# Pairing a nanobody with a helical surface of TerB

This site on the tellurite resistance protein TerB posed a problem of mixed chemistry. Its helices placed leucines and aromatic rings among glutamates and aspartates, so a binder had to cover nonpolar surface beside charges that are costly to remove from water. All structures and binding effects described here were computed, and none was measured.

Target sequence: MIDRNRLYDAFGELIYAIAVADGIVQGEEVRALEACLENHPRAKEIKWSFDYEKSRKTTMEYAYHKAIDTCKENGPDAEYLFFIEVLESVAHSNEMEPEQLEMIDRFETELKSKFLDDYIKENN

Starting nanobody sequence: EVQLVESGGGLVQPGGSLRLSCAASGFTPGLHYSSWVRQAPGKGLEWVATIRTLTGKTDYVDSVKGRFTISRDNAKKSLYLQMNSLRAEDTAVYYCAKHNFLFPNLDLAYRGQGTLVTVSS

Folding the sequences together gives this model.
């Protein structure tokens, strides 16, 4: 498992990617993110990472690829279920766009494929 | 916590059709995979079909392609299996399952108690 700071930086990147998937980051999405993070112990770190990518106007694809590569390096982690919950809340805050749906599905299927492949190799 | 209840099983002749339903209650984050699995008498569990509930993308075991259709109604929290052109080898107890993408790496899956389908002359 990787350093937790890197994992939560990656989460901020991923939230940014889904928030910008429909073109621009909207106020409803920021408010949904803040609500989801209200009591999370890493809330400041996640929000800082999100704001950093927003300030640099990072492309959706670049932010997604950075984030998922970090998650693949980290391996299976129960925290990804919280990540998905936040991504859904952000996407639903302003009616989920097809690109946002595809990104959540892509995140899940890419990680599932990676983790199952690693599991099979370790047990064969 | 999630509870699953299957229904729609019964006795049907070869070539016939049945529609199975699965009603879900409760909530767990990331349960975006819904599947049908079945167990024929004296055999192990066989995966039949999966739907990814966010996108509607489906996948099937080869033996049922073109005959079975998995679908969902997200508003009703329901999963369906339309079974057409039924054969004797489709006789089994059918289970619905809901799980996240980390299954089986993290062992979190929910399964109902099953509904019996009998295909007999």
């Amino acid at each position: 498992m990787i350093d937790r700071n890197r994992l939560y930086d990656a989460f901020g990147e991923l939230i940014y990617a889904i928030a910008v998937a429909d073109g621009i980051v909207q106020g409803e999405e920021v408010r949904a993110l803040e609500a989801c993070l209200e009591n999370h112990p890493r809330a400041k770190e996640i929000k800082w990472s999100f704001d950093y990518e927003k300030s640099r106007k990072t492309t959706m694809e670049y932010a997604y690829h950075k984030a998922i590569d970090t998650c693949k390096e980290n391996g299976p982690d129960a925290e990804y279920l919280f990540f998905i919950e936040v991504l859904e809340s952000v996407a639903h805050s302003n009616e989920m766009e097809p690109e946002q749906l595809e990104m959540i599905d892509r995140f899940e299927t890419e990680l599932k494929s990676k983790f199952l492949d690693d599991y099979i190799k370790e047990n064969n | 916590e999630v509870q699953l209840v299957e229904s729609g099983g019964g006795l049907v002749q070869p070539g016939g059709s049945l529609r199975l339903s699965c009603a879900a209650s409760g909530f767990t984050p990331g349960l975006h995979y819904s599947s049908w699995v079945r167990q024929a008498p004296g055999k192990g569990l066989e995966w039949v079909a999966t739907i990814r509930t966010l996108t509607g993308k489906t996948d099937y075991v080869d033996s049922v392609k073109g005959r079975f259709t998995i679908s969902r109604d997200n508003a009703k929290k329901s999963l369906y299996l339309q079974m057409n052109s039924l054969r004797a080898e489709d006789t089994a107890v059918y289970y619905c399952a809901k799980h996240n993408f980390l299954f089986p790496n993290l062992d979190l899956a929910y399964r109902g108690q099953g509904t019996l389908v009998t295909v007999s002359s």

Residues were numbered sequentially along each chain, without an antibody numbering scheme. The nanobody met the target through its loops CDR1, CDR2 and CDR3. Each design was made from the running best, initially the starting sequence, and compared with it.

## 1. Y33->R/F101->K

Binder Y33 in CDR1, which lay against target K112, became arginine, while F101 in CDR3, which touched target Y80, E108 and L111, became lysine. The design came out behind in the prediction. No reliable pose emerged. Charge repulsion near target K112 and loss of aromatic packing were both plausible causes.

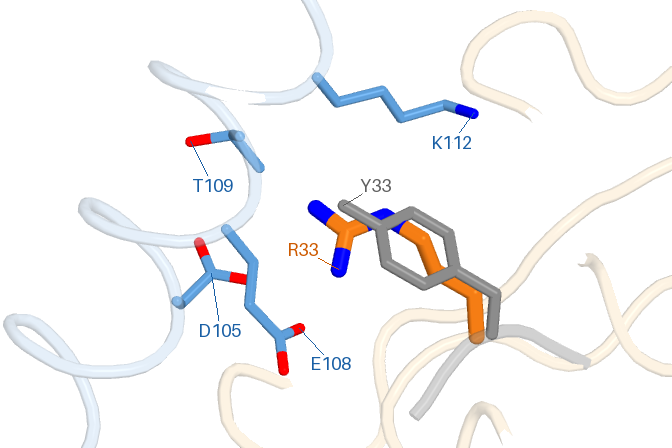
Y33->R overlaid on the earlier pose, with the old side chain gray, the new one orange, and target D105, E108, T109 and K112 blue. Each close-up shows one of several predicted models, with close polar atoms joined by dashes; the text counts only contacts that most of the models share.

## 2. P29->S/F103->N

Serine replaced binder P29, a CDR1 residue resting on target E85, and asparagine replaced F103 in CDR3, whose backbone hydrogen-bonded to target K112. Predicted binding was greatly reduced, and the binder's placement became uncertain. Since a backbone bond needs no particular side chain, altered loop shape may have mattered, though neither change was tested alone.

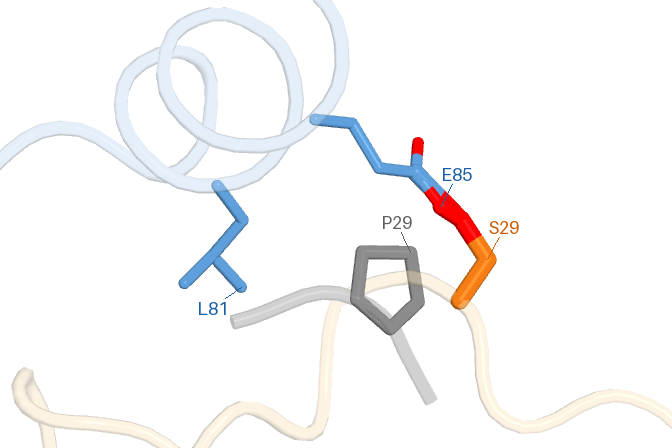
P29->S beside target L81 and E85.

## 3. L54->T/L106->F

In the binder, L54 of CDR2 had packed against target L101 and I104, and L106 of CDR3 against target D77. The calculation disfavored their replacement by threonine and phenylalanine. It gave no dependable geometry, but threonine may have covered the nonpolar patch poorly, or the ring may have fitted awkwardly.

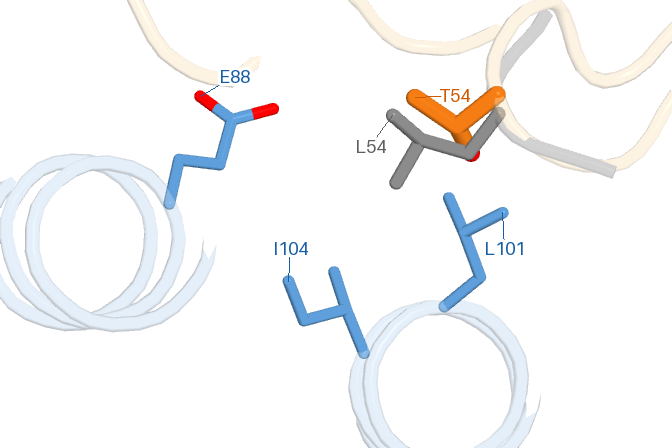
L54->T overlaid on the earlier pose, with target E88, L101 and I104.

## 4. L106->K

Binder L106, adjoining target D77, was changed to lysine. This design fell far behind in the prediction, with no trustworthy pose. Although lysine can pair with aspartate, the result suggested that leucine's shape and nonpolar surface were worth more here than an opposite charge.

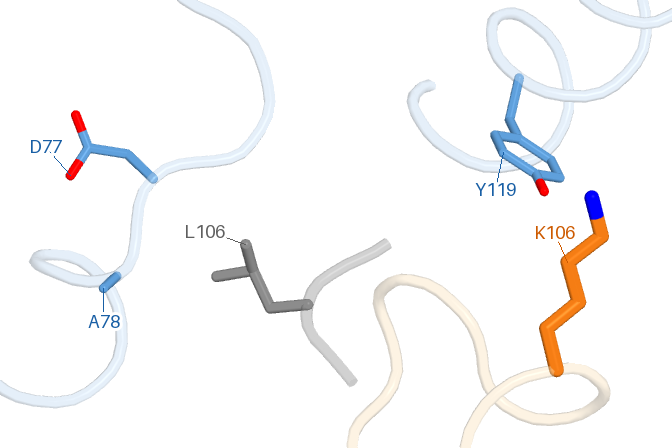
L106->K overlaid on the earlier pose, near target D77, A78 and Y119.

## 5. L102->H/N105->M

Histidine replaced binder L102, which contacted target L81 and F115. Also in CDR3, methionine replaced N105, which touched target P76 and hydrogen-bonded to the backbone of target F115. The pair was strongly disfavored by the calculation, and its contacts could not be assigned. A polar ring on a hydrophobic patch was one possible cost, and the removed amide another.

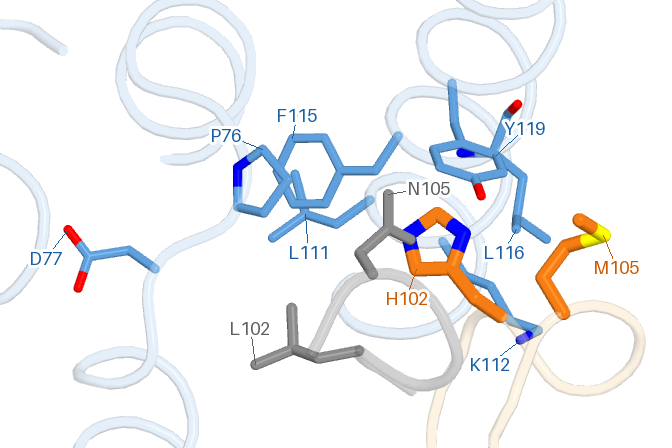
L102->H/N105->M overlaid on the earlier pose, with target residues including P76, F115 and Y119.

## 6. F101->W/L106->F

Two binder CDR3 side chains grew: F101, which met target Y80, E108 and L111, and L106, which met target D77. Predicted binding dropped sharply. The complex could not be modelled with confidence, so crowding by either larger side chain remained a conjecture.

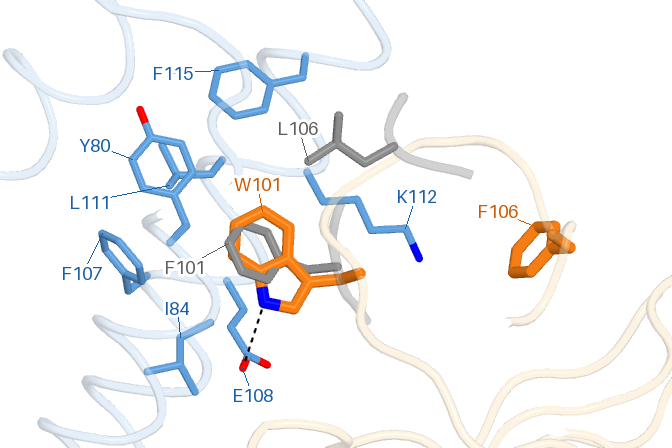
The F101->W/L106->F design, with target residues including Y80, I84, E108 and L111.

## 7. N105->V/L108->Y

Valine replaced binder N105, removing the amide that lay by target P76 and bonded to the backbone of target F115. Tyrosine replaced binder L108, a CDR3 residue without persistent target contact. The design came out far ahead in the prediction, and both changes entered the running best.

Binder V105 nestled against target P76, F115, L116 and Y119, and binder F101 gained contact with target K112. Binder Y108 made no lasting contact. Hydrophobic packing probably more than repaid the lost hydrogen bond, although an indirect contribution from the tyrosine could not be excluded.

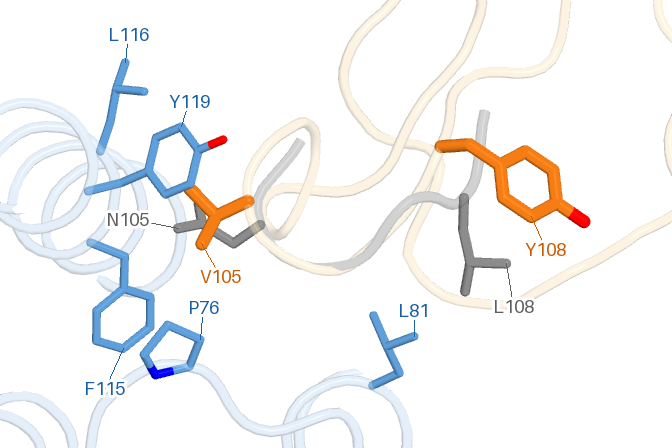
N105->V/L108->Y with target P76, L81, F115, L116 and Y119.

## 8. H32->I

Binder H32 in CDR1, which hydrogen-bonded to target E88 and E108, became isoleucine. The calculation strongly disfavored the change.

The isoleucine touched target I84 in a shifted pose. Binder G30, Y33 and R52 found polar partners in target E85, E108 and E88, respectively, but other contacts disappeared, including the salt bridge from binder R52 to target D105. The new arrangement apparently could not compensate for losing histidine's link between the glutamates.

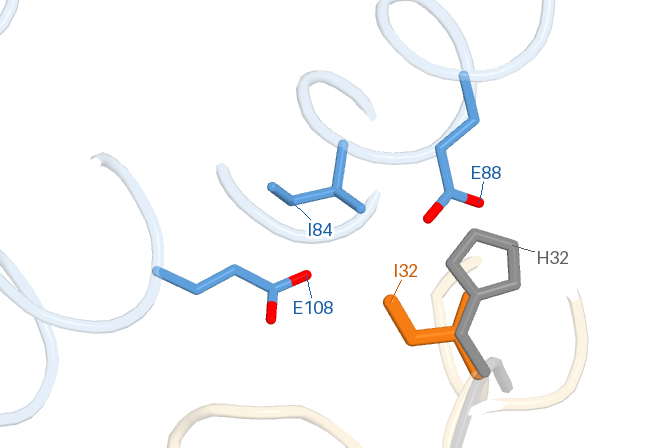
H32->I near target I84, E88 and E108, with the old binder overlaid on the new pose.

## 9. L31->D

Aspartate replaced binder L31, a CDR1 residue that had no consistent contact with the target. Predicted binding was much reduced. The aspartate also lacked a steady partner, so contacts did not explain the result. It may have disturbed the loop or been repelled by the acidic target from a distance.

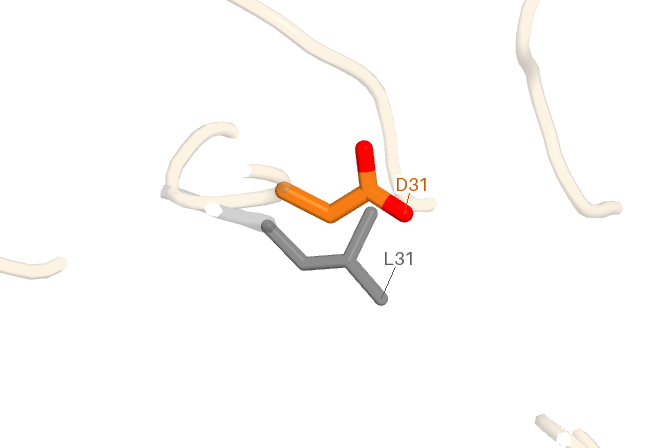
L31->D with the old binder overlaid on the new pose and no target residue near enough to draw.

## 10. N100->S

Binder N100 in CDR3, which leaned on target L81, was shortened to serine. Predicted binding improved, and this design became the running best. The serine only grazed target L81, so added contact was not the explanation. A smaller polar group may have been easier to accommodate beside that leucine.

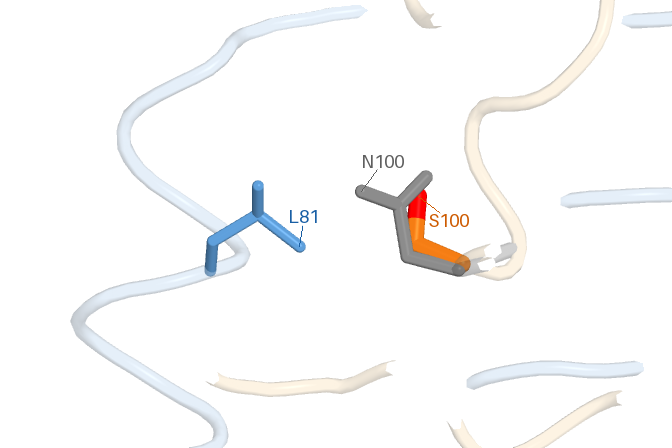
N100->S beside target L81.

## 11. L54->K

Lysine took the place of binder L54, which covered target L101 and I104. The design finished far behind in the prediction.

The lysine formed a salt bridge with target E88, while binder H32, R52 and T55 lost packing against target E108, T109 and E102, respectively. An ion pair seemed a poor exchange for nonpolar contact and the fit of the surrounding residues.

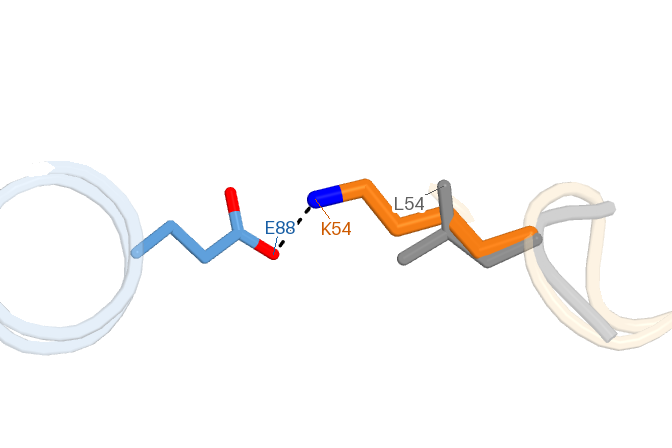
L54->K and target E88, with the old binder overlaid on the new pose.

## 12. F101->P

Binder F101, now seated among target Y80, E108, L111 and K112, became proline. The calculation heavily disfavored this design and left its pose unresolved. Proline removed the aromatic ring and restricted the backbone, either of which could have unsettled CDR3.

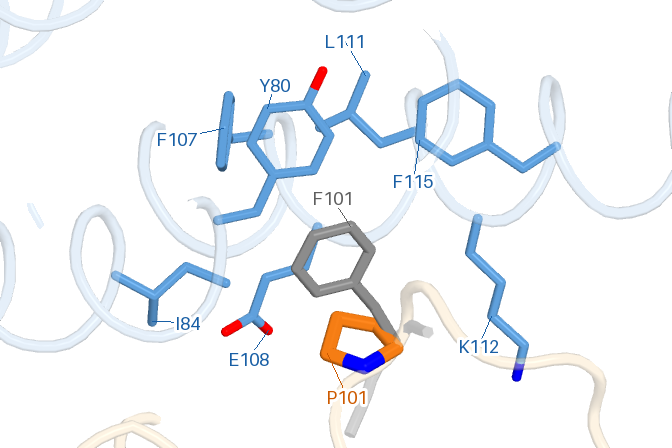
F101->P among target residues including Y80, E108, L111 and K112.

## 13. L106->F

Phenylalanine was introduced alone at binder L106, which by then touched target P76 and D77. Predicted binding was reduced. The ring kept both partners, but binder V105 lost target L116 and binder T55 lost target E102. The extra bulk probably nudged other parts of the interface out of place.

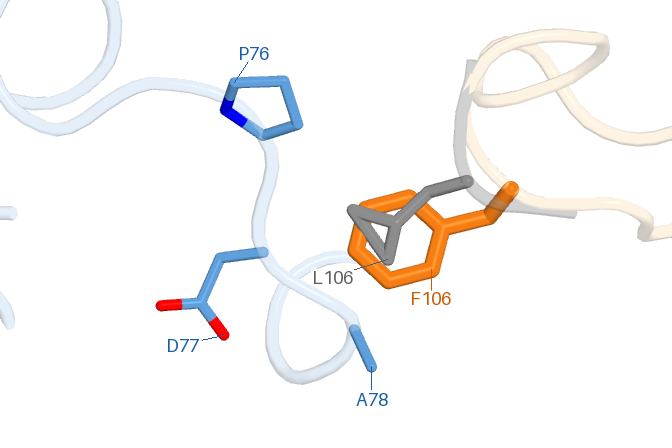
L106->F beside target P76, D77 and A78.

## 14. P104->V

Binder P104 in CDR3, lying against target L116, was changed to valine. The prediction placed this design far behind the running best.

Valine still reached target L116, and binder Y108 gained contact with target L81, but binder V105 and T55 parted from target L116 and E102, respectively. Proline's value thus seemed to lie partly in shaping the loop, which another small nonpolar residue could not reproduce.

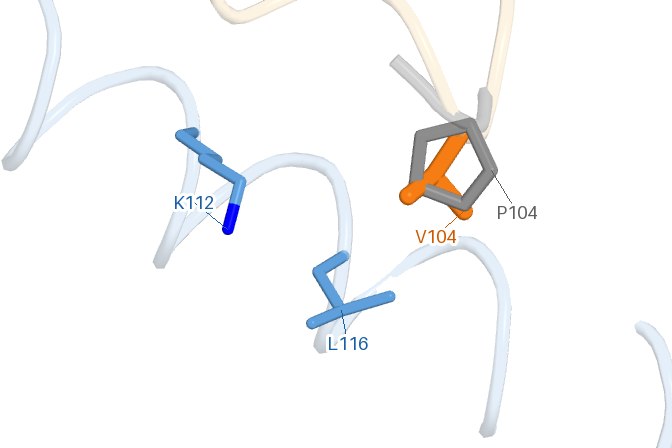
P104->V with target K112 and L116.

## 15. K57->R

Arginine replaced binder K57 in CDR2, which formed a salt bridge with target E102. Predicted binding was essentially unchanged, and the running best kept lysine. Arginine paired with both E102 and D105 of the target, while binder T55 lost contact with target E102. These effects may have cancelled, or the added ion pair may have been worth little in water.

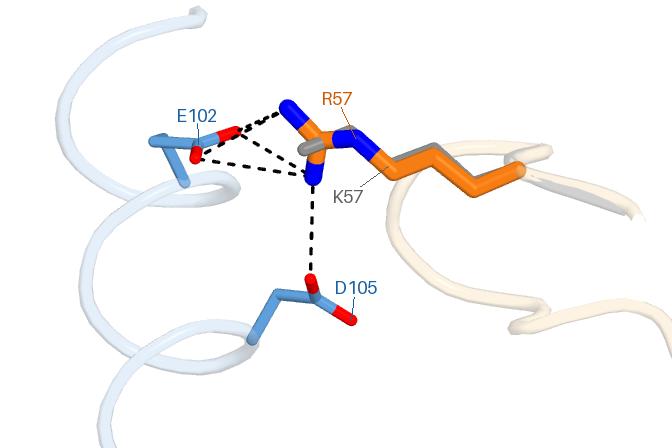
K57->R with target E102 and D105.

## 16. P29->R/T55->K

Positive charges were placed at binder P29, which touched target E85, and at T55 in CDR2, which touched target E102 and D105. The calculation strongly disfavored the combination and yielded no credible pose. Any attraction to the acids was perhaps outweighed by the longer side chains or the loss of proline's rigidity.

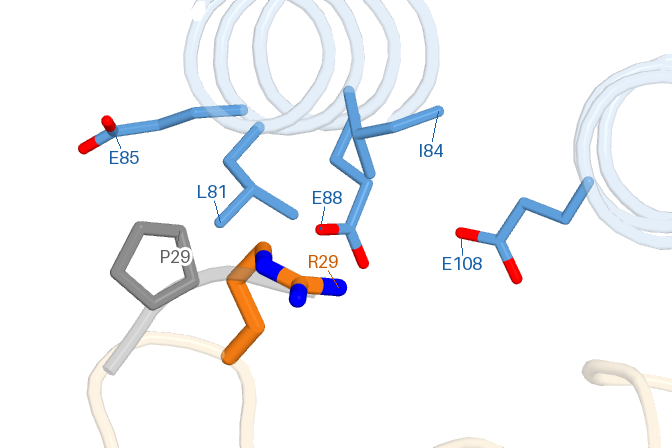
P29->R overlaid on the earlier pose, with target L81, I84, E85, E88 and E108.

## 17. P104->D

Binder P104, the neighbor of target L116, was this time changed to aspartate. Predicted binding fell steeply, and no well-defined complex was obtained. As with valine, loss of the backbone constraint was a likely cause, here possibly joined by the cost of putting a charge beside leucine.

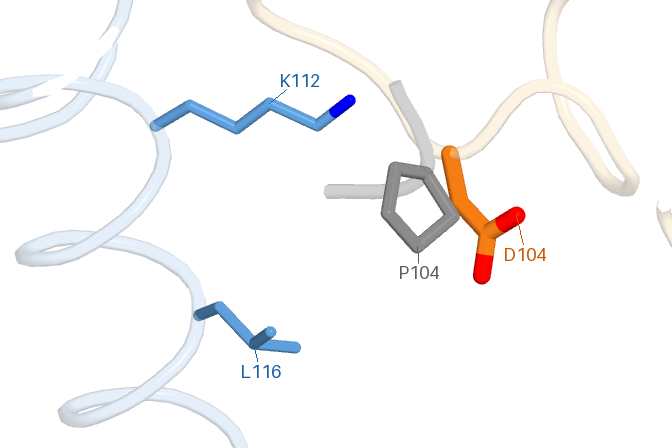
P104->D with target K112 and L116.

## 18. L102->Y

Tyrosine replaced binder L102, which sat against target L81 and F115. The design came out far behind in the prediction, with its contacts uncertain. The larger, hydroxyl-bearing ring probably fitted poorly where leucine had lain, a reading consistent with the earlier design that included histidine here.

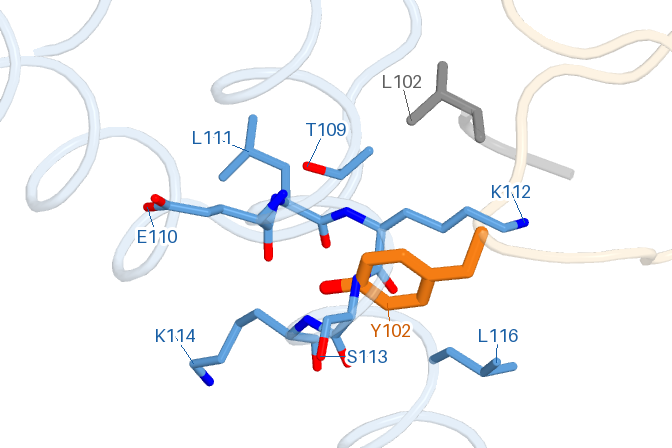
L102->Y overlaid on the earlier pose, with target residues including L111, K112 and L116.

## What the target asked of a binder

Design 10 was the best overall, carrying N100->S/N105->V/L108->Y. It came out far ahead of the starting nanobody in the prediction, and its interface was modelled with confidence.

Final sequence: EVQLVESGGGLVQPGGSLRLSCAASGFTPGLHYSSWVRQAPGKGLEWVATIRTLTGKTDYVDSVKGRFTISRDNAKKSLYLQMNSLRAEDTAVYYCAKHSFLFPVLDYAYRGQGTLVTVSS

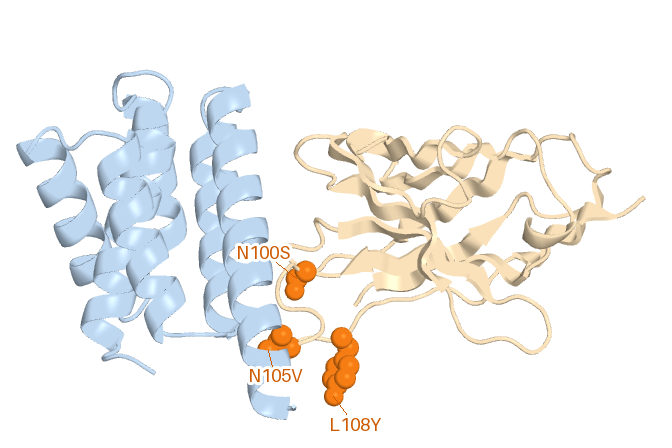
The final complex, with the target pale blue, the binder pale orange and the side chains that differ from the start as orange spheres.

The predictions favored a closely fitted, largely nonpolar CDR3. Binder F101 supplied a ring against target Y80 and L111, binder L102 covered target L81 and F115, and binder V105 met target P76, L116 and Y119, although its benefit was never separated from that of binder Y108. Around them, the binder fared best with a small serine at 100, proline at 104 and leucine at 106, while its F103 kept a backbone hydrogen bond to target K112.

In the other loops, the predictions favored binder H32 bonding to target E88 and E108, and nonpolar binder L54 on target L101 and I104. Binder R52 and K57 paired with target D105 and E102, and arginine served about equally at 57.

The calculations argued against replacing nonpolar binder residues with charged ones, even beside a target acid or, at L31, away from direct contact. They also disfavored rings in place of binder L102 or L106, and the removal of binder P104. On this acidic surface, nonpolar fit and loop shape appeared to count for more than additional salt bridges.